# Fitting a minibinder to a helical site on a Bacillales protein

A tyrosine sits among the methionine and isoleucines of this mostly helical site, offering both a ring for packing and a hydroxyl for hydrogen bonding. The target is a cytosolic protein from Bacillales, possibly a single domain of it, and the binder is a 92-residue minibinder.

Target sequence: MKKLIDDLYKMYSHILTGDEEDADIIIFSVLEALKRKDILELIEEMNEQELYSMVGLYMLEKFKSKMAGEGVGQSQMLTEDEIKHLH

Starting design: ATVADIVRLLQQLKELVERKRHLIPDPDIRLLFEIAANVTRIYAQRRNFRKAEAVAQAMKRFVRANVEDARLRQVLLNGLDELIRMVREVAS

Predicted starting complex, target first:
């Protein structure tokens, strides 16, 4: 993970301007090139906090998709901040 | 030239690297090339031709530095030159 991120940054540092799309494009381009095995190897390098954050964001996205598919109004969906402060 | 022509050429270059993987045995080098081709494609599809060209120029430097086989290196550089020409044409 660290070596890959360092190599990418080195290669693209002259192009990065802080535009929000640059990081998205680079990450999507990486994911298109990775096989399942490569992704699992990256996951094995993550610590517990990183894993919880990643799984939480994934679960949040799936829950939002379920709500939208069932016809729950978009204004009724919980925000990420609200999920963090569940009461 | 069109954005579709750019996409097709990038795919052809990725396929060439895979066919000749024995000439680029380091998998990290092949991976970085594939990623760069994907970055170039996405910028071109979003009509950011300035950054698409900038990545293609970086790909040429990467190929010069990392592809040791002289014949494959030259074919890749020629393809990247054609890619840059197409990007400039579509951008004009």
């Amino acid at each position: 993970m660290k070596k890959l991120i360092d190599d990418l940054y080195k290669m693209y540092s002259h192009i990065l301007t802080g535009d929000e799309e640059d990081a998205d494009i680079i990450i999507f381009s990486v994911l298109e090139a990775l096989k399942r095995k490569d992704i699992l190897e990256l996951i094995e390098e993550m610590n517990e906090q990183e894993l919880y954050s990643m799984v939480g964001l994934y679960m949040l996205e799936k829950f939002k998709s379920k709500m939208a598919g069932e016809g729950v109004g978009q204004s009724q969906m919980l925000t990420e901040d609200e999920i963090k402060h569940l009461h | 030239a069109t954005v579709a022509d750019i996409v097709r050429l990038l795919q052809q270059l990725k396929e060439l690297v895979e066919r000749k993987r024995h000439l680029i045995p380091d998998p990290d080098i092949r991976l970085l090339f594939e990623i760069a081709a994907n970055v170039t494609r996405i910028y071109a599809q979003r009509r950011n031709f300035r950054k698409a060209e900038a990545v293609a120029q970086a790909m040429k430097r990467f190929v010069r530095a990392n592809v040791e086989d002289a014949r494959l290196r030259q074919v890749l550089l020629n393809g990247l030159d054609e890619l840059i020409r197409m990007v400039r044409e579509v951008a004009s």

The structures and binding effects described here are computed estimates and would need confirming by experiment. Each mutant is made from, and compared with, the working design, meaning the best design so far. Residues belong to the binder unless labelled as the target's.

## Along helices 2 and 3

What does L31R do on helix 2?

Prediction: Affinity is expected to decrease. L31 rests against target A33 and L34. Arginine keeps the latter contact and forms a salt bridge to target D38, but leaves target A33, while A36 loses target M11. The new charge pair apparently does not repay the lost packing.

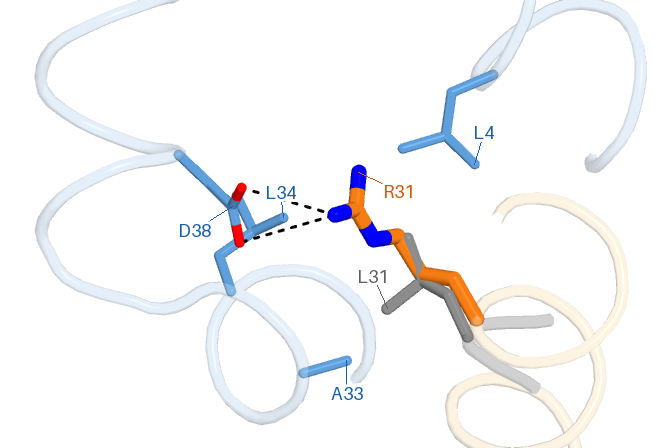
L31R beside target L4, A33, L34 and D38, with the old side chain gray, the new one orange and target residues blue. Each close-up shows one of several predicted models, with close polar atoms joined by dashes; a bond that most other predictions lack is treated as absent in the text.

How does N38S fare, further along the same helix?

Prediction: It underperforms in silico. N38 hydrogen-bonds to the backbone of target S29. Serine still touches that residue but bonds to target E32 instead, and V39 loses its packing with target S29. Asparagine's longer reach may suit the backbone bond better.

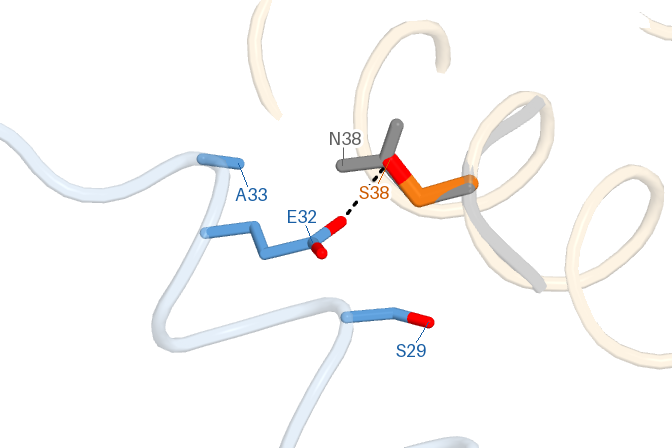
N38S with target S29, E32 and A33.

What follows from A54T on helix 3?

Prediction: The mutant scores about level with the working design and is not kept. Alanine and threonine both lie against target I15, so the extra atoms find no new partner.

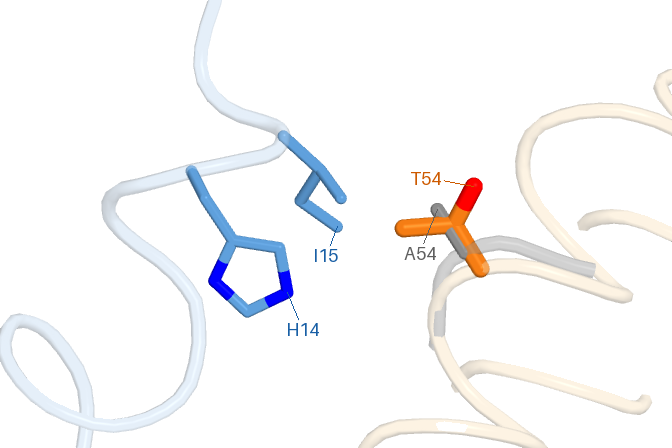
A54T near target H14 and I15.

What is the effect of V39I, in the middle of helix 2?

Prediction: Predicted affinity is essentially unchanged, and valine stays. Isoleucine preserves the contacts with target Y12 and S29 but loses target I26. Elsewhere, L31, L32 and A58 gain packing, while A36 parts from target M11 and loses its backbone bond to target Y12. Gains and losses plausibly cancel.

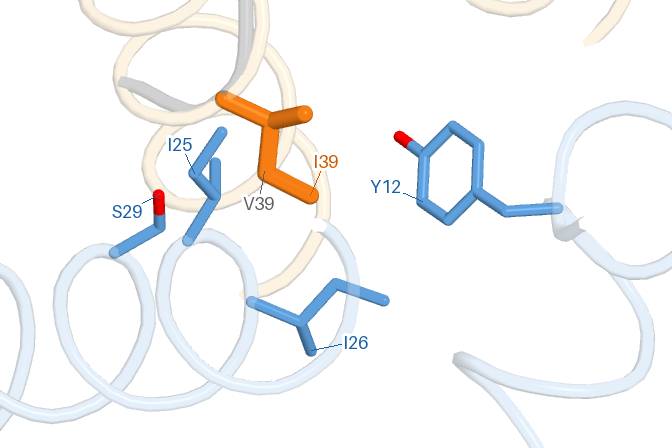
V39I among target Y12, I25, I26 and S29.

What happens with L31W+A54F, which puts an aromatic ring on each helix?

Prediction: This mutant scores below the working design. L31 meets target A33 and L34, and A54 meets target I15, but with both rings present the binder cannot be placed reliably. Crowding is possible, though neither substitution can be blamed alone.

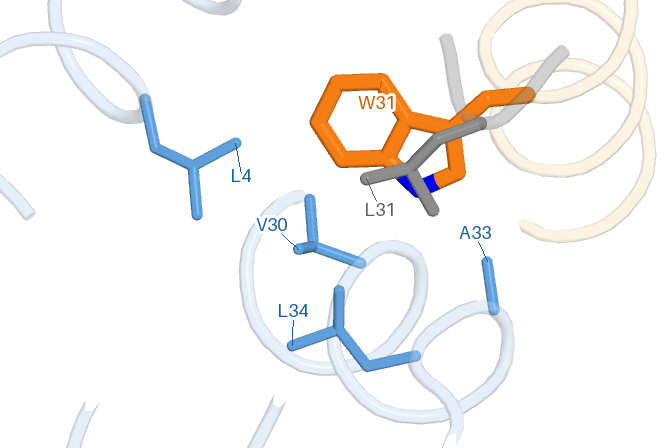
L31W with target L4, V30, A33 and L34.

How does K51W on helix 3 compare?

Prediction: Predicted affinity decreases sharply. K51 hydrogen-bonds to target T17 and forms a salt bridge with target D22, whereas the mutant yields no dependable bound structure. A bulky, neutral ring probably cannot stand in for a flexible cation beside this acid.

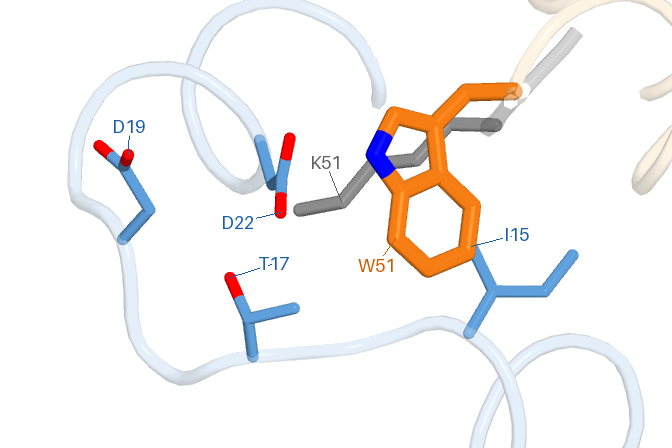
K51W with target I15, T17, D19 and D22.

What does D28P do near the start of helix 2?

Prediction: It underperforms in silico. D28 only grazes target K3, and proline has no lasting contact. So small a difference explains little, although a lost charge attraction or an altered backbone could contribute.

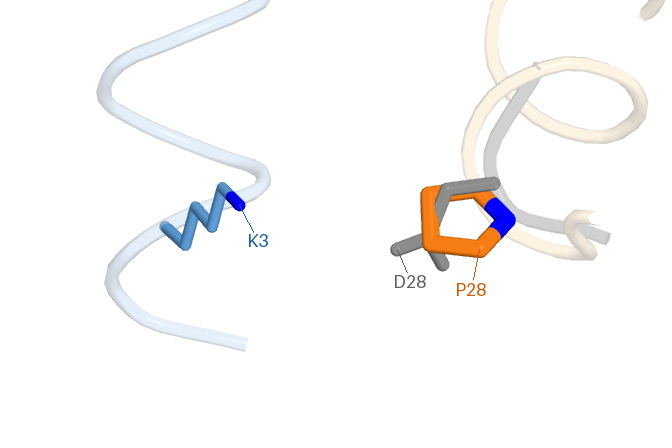
D28P near target K3.

## Around target I25 and Y12, and away from the site

What comes of V7P+I42R, on helices 1 and 2?

Prediction: Predicted affinity increases, and this mutant becomes the working design. I42 touches only target I25, while arginine stretches across target I25, F28 and S29 and pairs its charge with target E32. N38 also gains contact with target E32, and K51 bonds to the backbone of target I15. Position 7 makes no steady contact before or after, so R42 is the likelier cause, but neither substitution is tested alone.

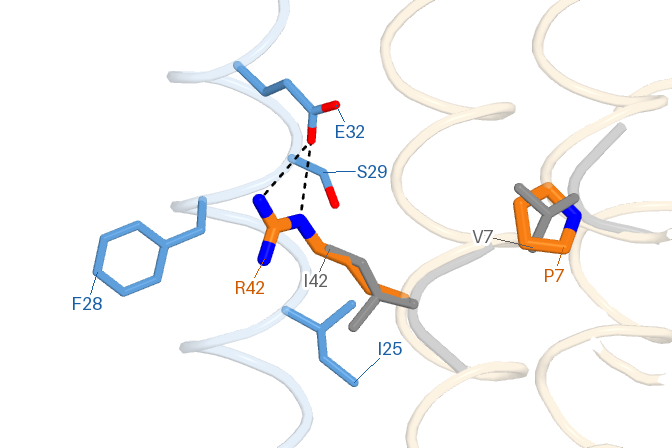
V7P+I42R, with target I25, F28, S29 and E32 drawn.

How does A58L on helix 3 fare?

Prediction: It outperforms the working design in silico and is carried forward. Alanine merely brushes target H14, whereas leucine reaches target M11 and Y12, probably filling spare hydrophobic space. L32 also gains target M11, and K51 and A54 settle against target I15. In exchange, I35 leaves target L8, and K51 loses its bond to the backbone of target I15.

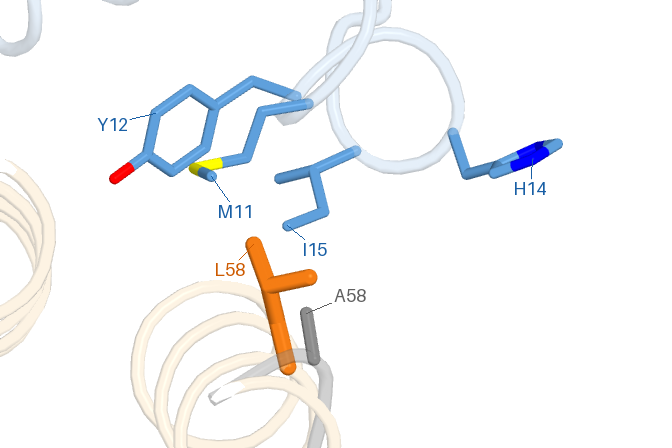
A58L with target M11, Y12, H14 and I15.

What does A1P do at the binder's N-terminus?

Prediction: Computed affinity holds roughly steady, so alanine remains. Neither residue in this loop keeps any contact with the target.

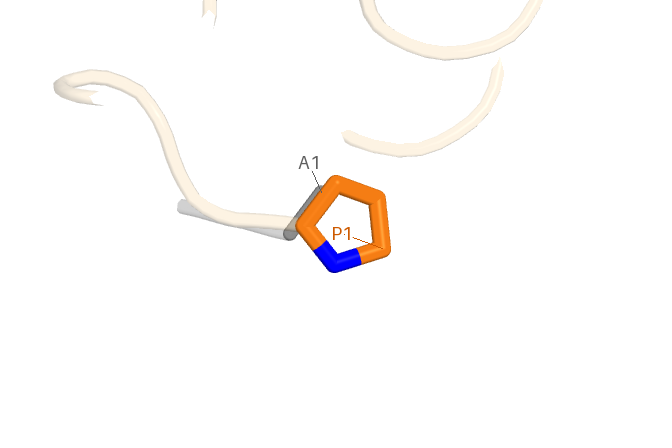
A1P, with no target residue near enough to draw.

## The acidic patch from target D19 to D24

What happens with K51T+A54K, which moves a lysine one turn along helix 3?

Prediction: The mutant scores far below the working design. K51 now lies against target I15 and T17, hydrogen-bonds to the latter and bridges to target D19 and D22, while A54 touches target I15. No trustworthy arrangement emerges for the mutant. The relocated lysine apparently cannot replace the original, though the effects of the two substitutions cannot be separated.

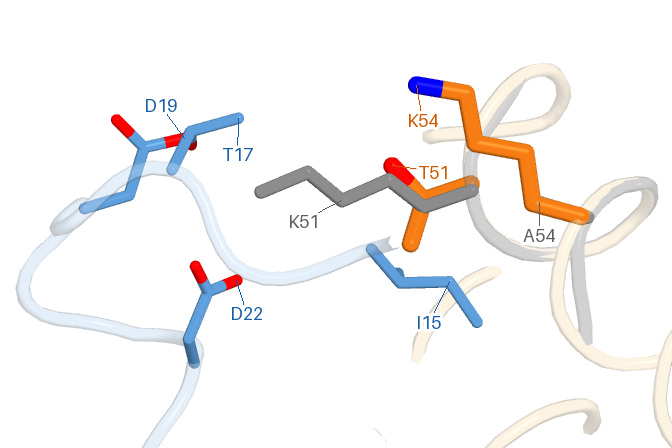
K51T+A54K laid onto the earlier design's pose, with target I15, T17, D19 and D22.

What is the effect of R46E on helix 2?

Prediction: There is a large decrease in predicted affinity. R46 forms salt bridges with target E21 and D24, and with glutamate the binder's placement becomes uncertain. Reversing the charge probably turns attraction into repulsion.

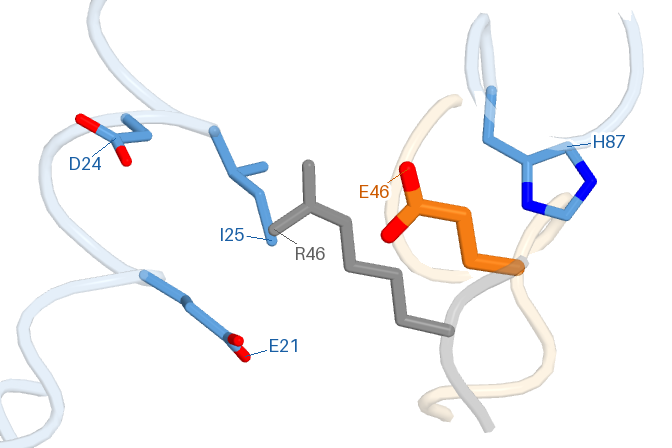
R46E with target E21, D24, I25 and H87.

How does Y43R, one turn away, compare?

Prediction: It underperforms by a wide margin in silico. Y43 hydrogen-bonds to target D22 and leans on target I25, but the arginine mutant has no well-defined binding mode. Positive charge alone seems insufficient here, where tyrosine supplies a flat packing surface and a rigidly placed hydroxyl.

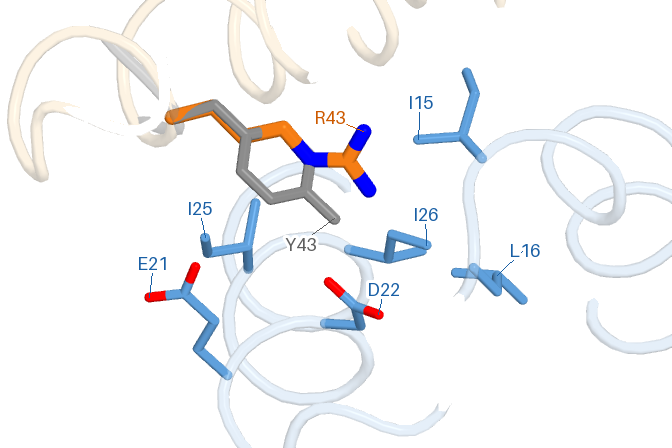
Y43R laid onto the earlier design's pose, with target I15, L16, E21, D22, I25 and I26.

What follows from K51Y?

Prediction: Predicted affinity decreases. Tyrosine retains lysine's packing and hydrogen bond with target T17, and I35 regains target L8. However, contact with target I15 and the salt bridges to target D19 and D22 disappear. Together with K51W, this suggests that the position depends on its charge.

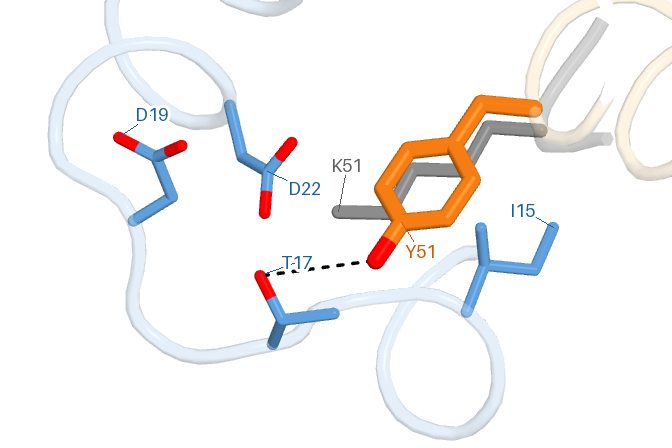
K51Y with target I15, T17, D19 and D22.

## Helix 2 across the target's helices

What does E34V do?

Prediction: It scores about the same as the working design and is set aside. Glutamate and valine both touch target A33, a contact that seems not to require a charge.

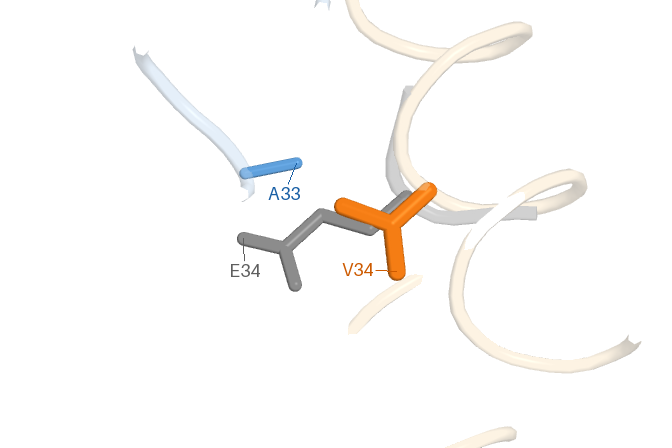
E34V beside target A33.

How does A36T fare?

Prediction: Modelled affinity hardly moves, and alanine is retained. A36 only skims target Y12, while threonine hydrogen-bonds to it, and V55 loses contact with the same ring. The new bond may do no more than offset that loss and the cost of shedding water.

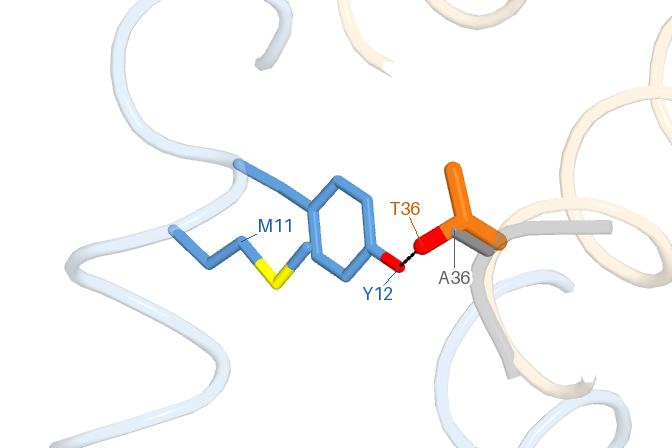
A36T with target M11 and Y12.

What is the effect of L31A?

Prediction: The mutant scores below the working design. Leucine's contacts with target A33 and L34 vanish, and N38 loses a backbone hydrogen bond to target S29. Read alongside L31R, this points to a nonpolar side chain with leucine's reach.

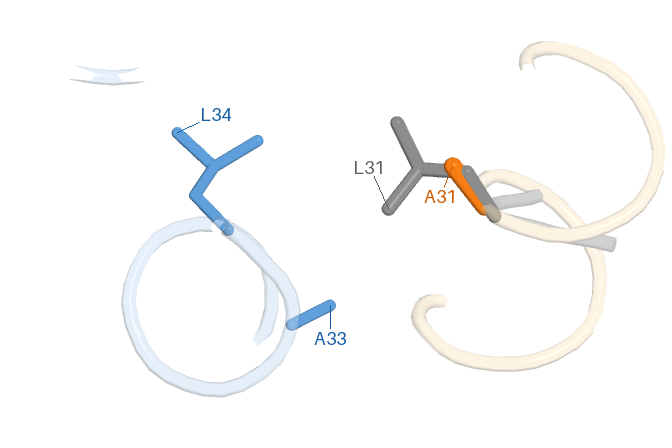
L31A with target A33 and L34.

What comes of R42D+K51G, on helices 2 and 3?

Prediction: Predicted affinity decreases steeply. R42 pairs with target E32, and K51 with target D19 and D22, but the mutant cannot be positioned with confidence. Lost attraction, repulsion from the new aspartate and a helix loosened by glycine are all plausible, and their shares are unknown.

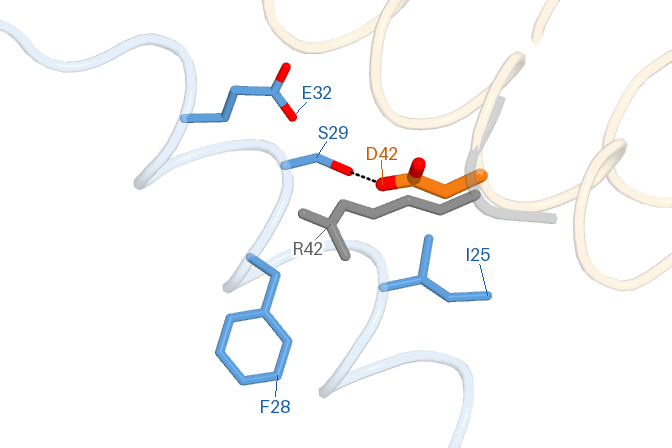
R42D with target I25, F28, S29 and E32.

How does L32Q compare?

Prediction: It scores above the working design and takes its place. Glutamine rests on target M11 just as leucine does, and V55 loses contact with target Y12. These contacts do not explain the gain.

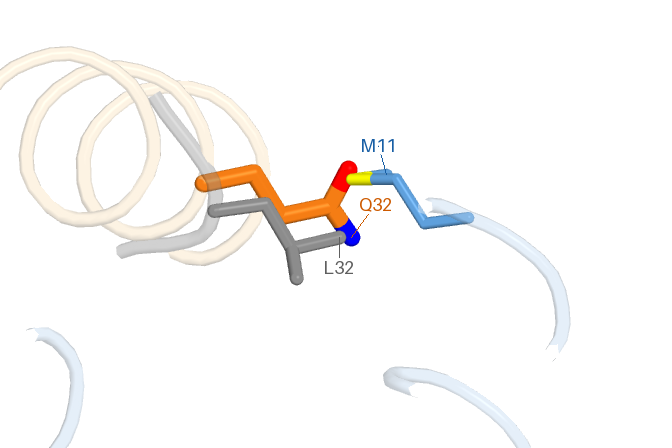
L32Q beside target M11.

## The interface as a whole

The best design overall carries V7P+L32Q+I42R+A58L. It scores far above the starting design in silico, and its interface is predicted with confidence.

Final design: ATVADIPRLLQQLKELVERKRHLIPDPDIRLQFEIAANVTRRYAQRRNFRKAEAVAQLMKRFVRANVEDARLRQVLLNGLDELIRMVREVAS

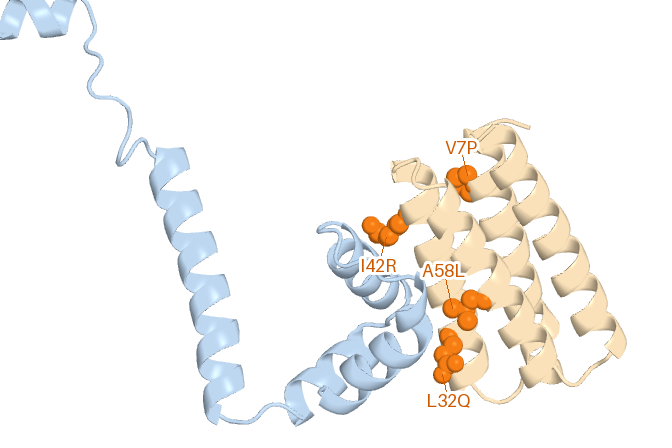
The whole final complex, with the target pale blue, the binder pale orange and side chains that differ from the start shown as orange spheres.

The predictions favor a binder that meets the target's acids with long, positively charged side chains: K51 for target D19 and D22, R46 for target E21 and D24, and R41 and R42 for target E32. The evidence is most direct for K51 and R46, since R42 is changed only in double mutants and R41 is never varied. At position 43 they favor tyrosine, which combines packing with a hydrogen bond to target D22.

For the nonpolar surfaces they favor medium-sized aliphatic residues: L31 against target A33 and L34, V39 against target Y12 and I26, and L58 against target Y12. Asparagine is preferred to serine at position 38, beside the backbone of target S29, and glutamine to leucine at position 32, for unclear reasons. The modest substitutions E34V, A36T, V39I and A54T are tolerated without predicted benefit.

On this computed evidence, the things to avoid are removing or reversing the positive charges that face the acidic patch, trading Y43 for arginine, shortening or charging L31, and placing large rings at positions 31 and 54 together. A new salt bridge or hydrogen bond should always be weighed against the contacts it displaces.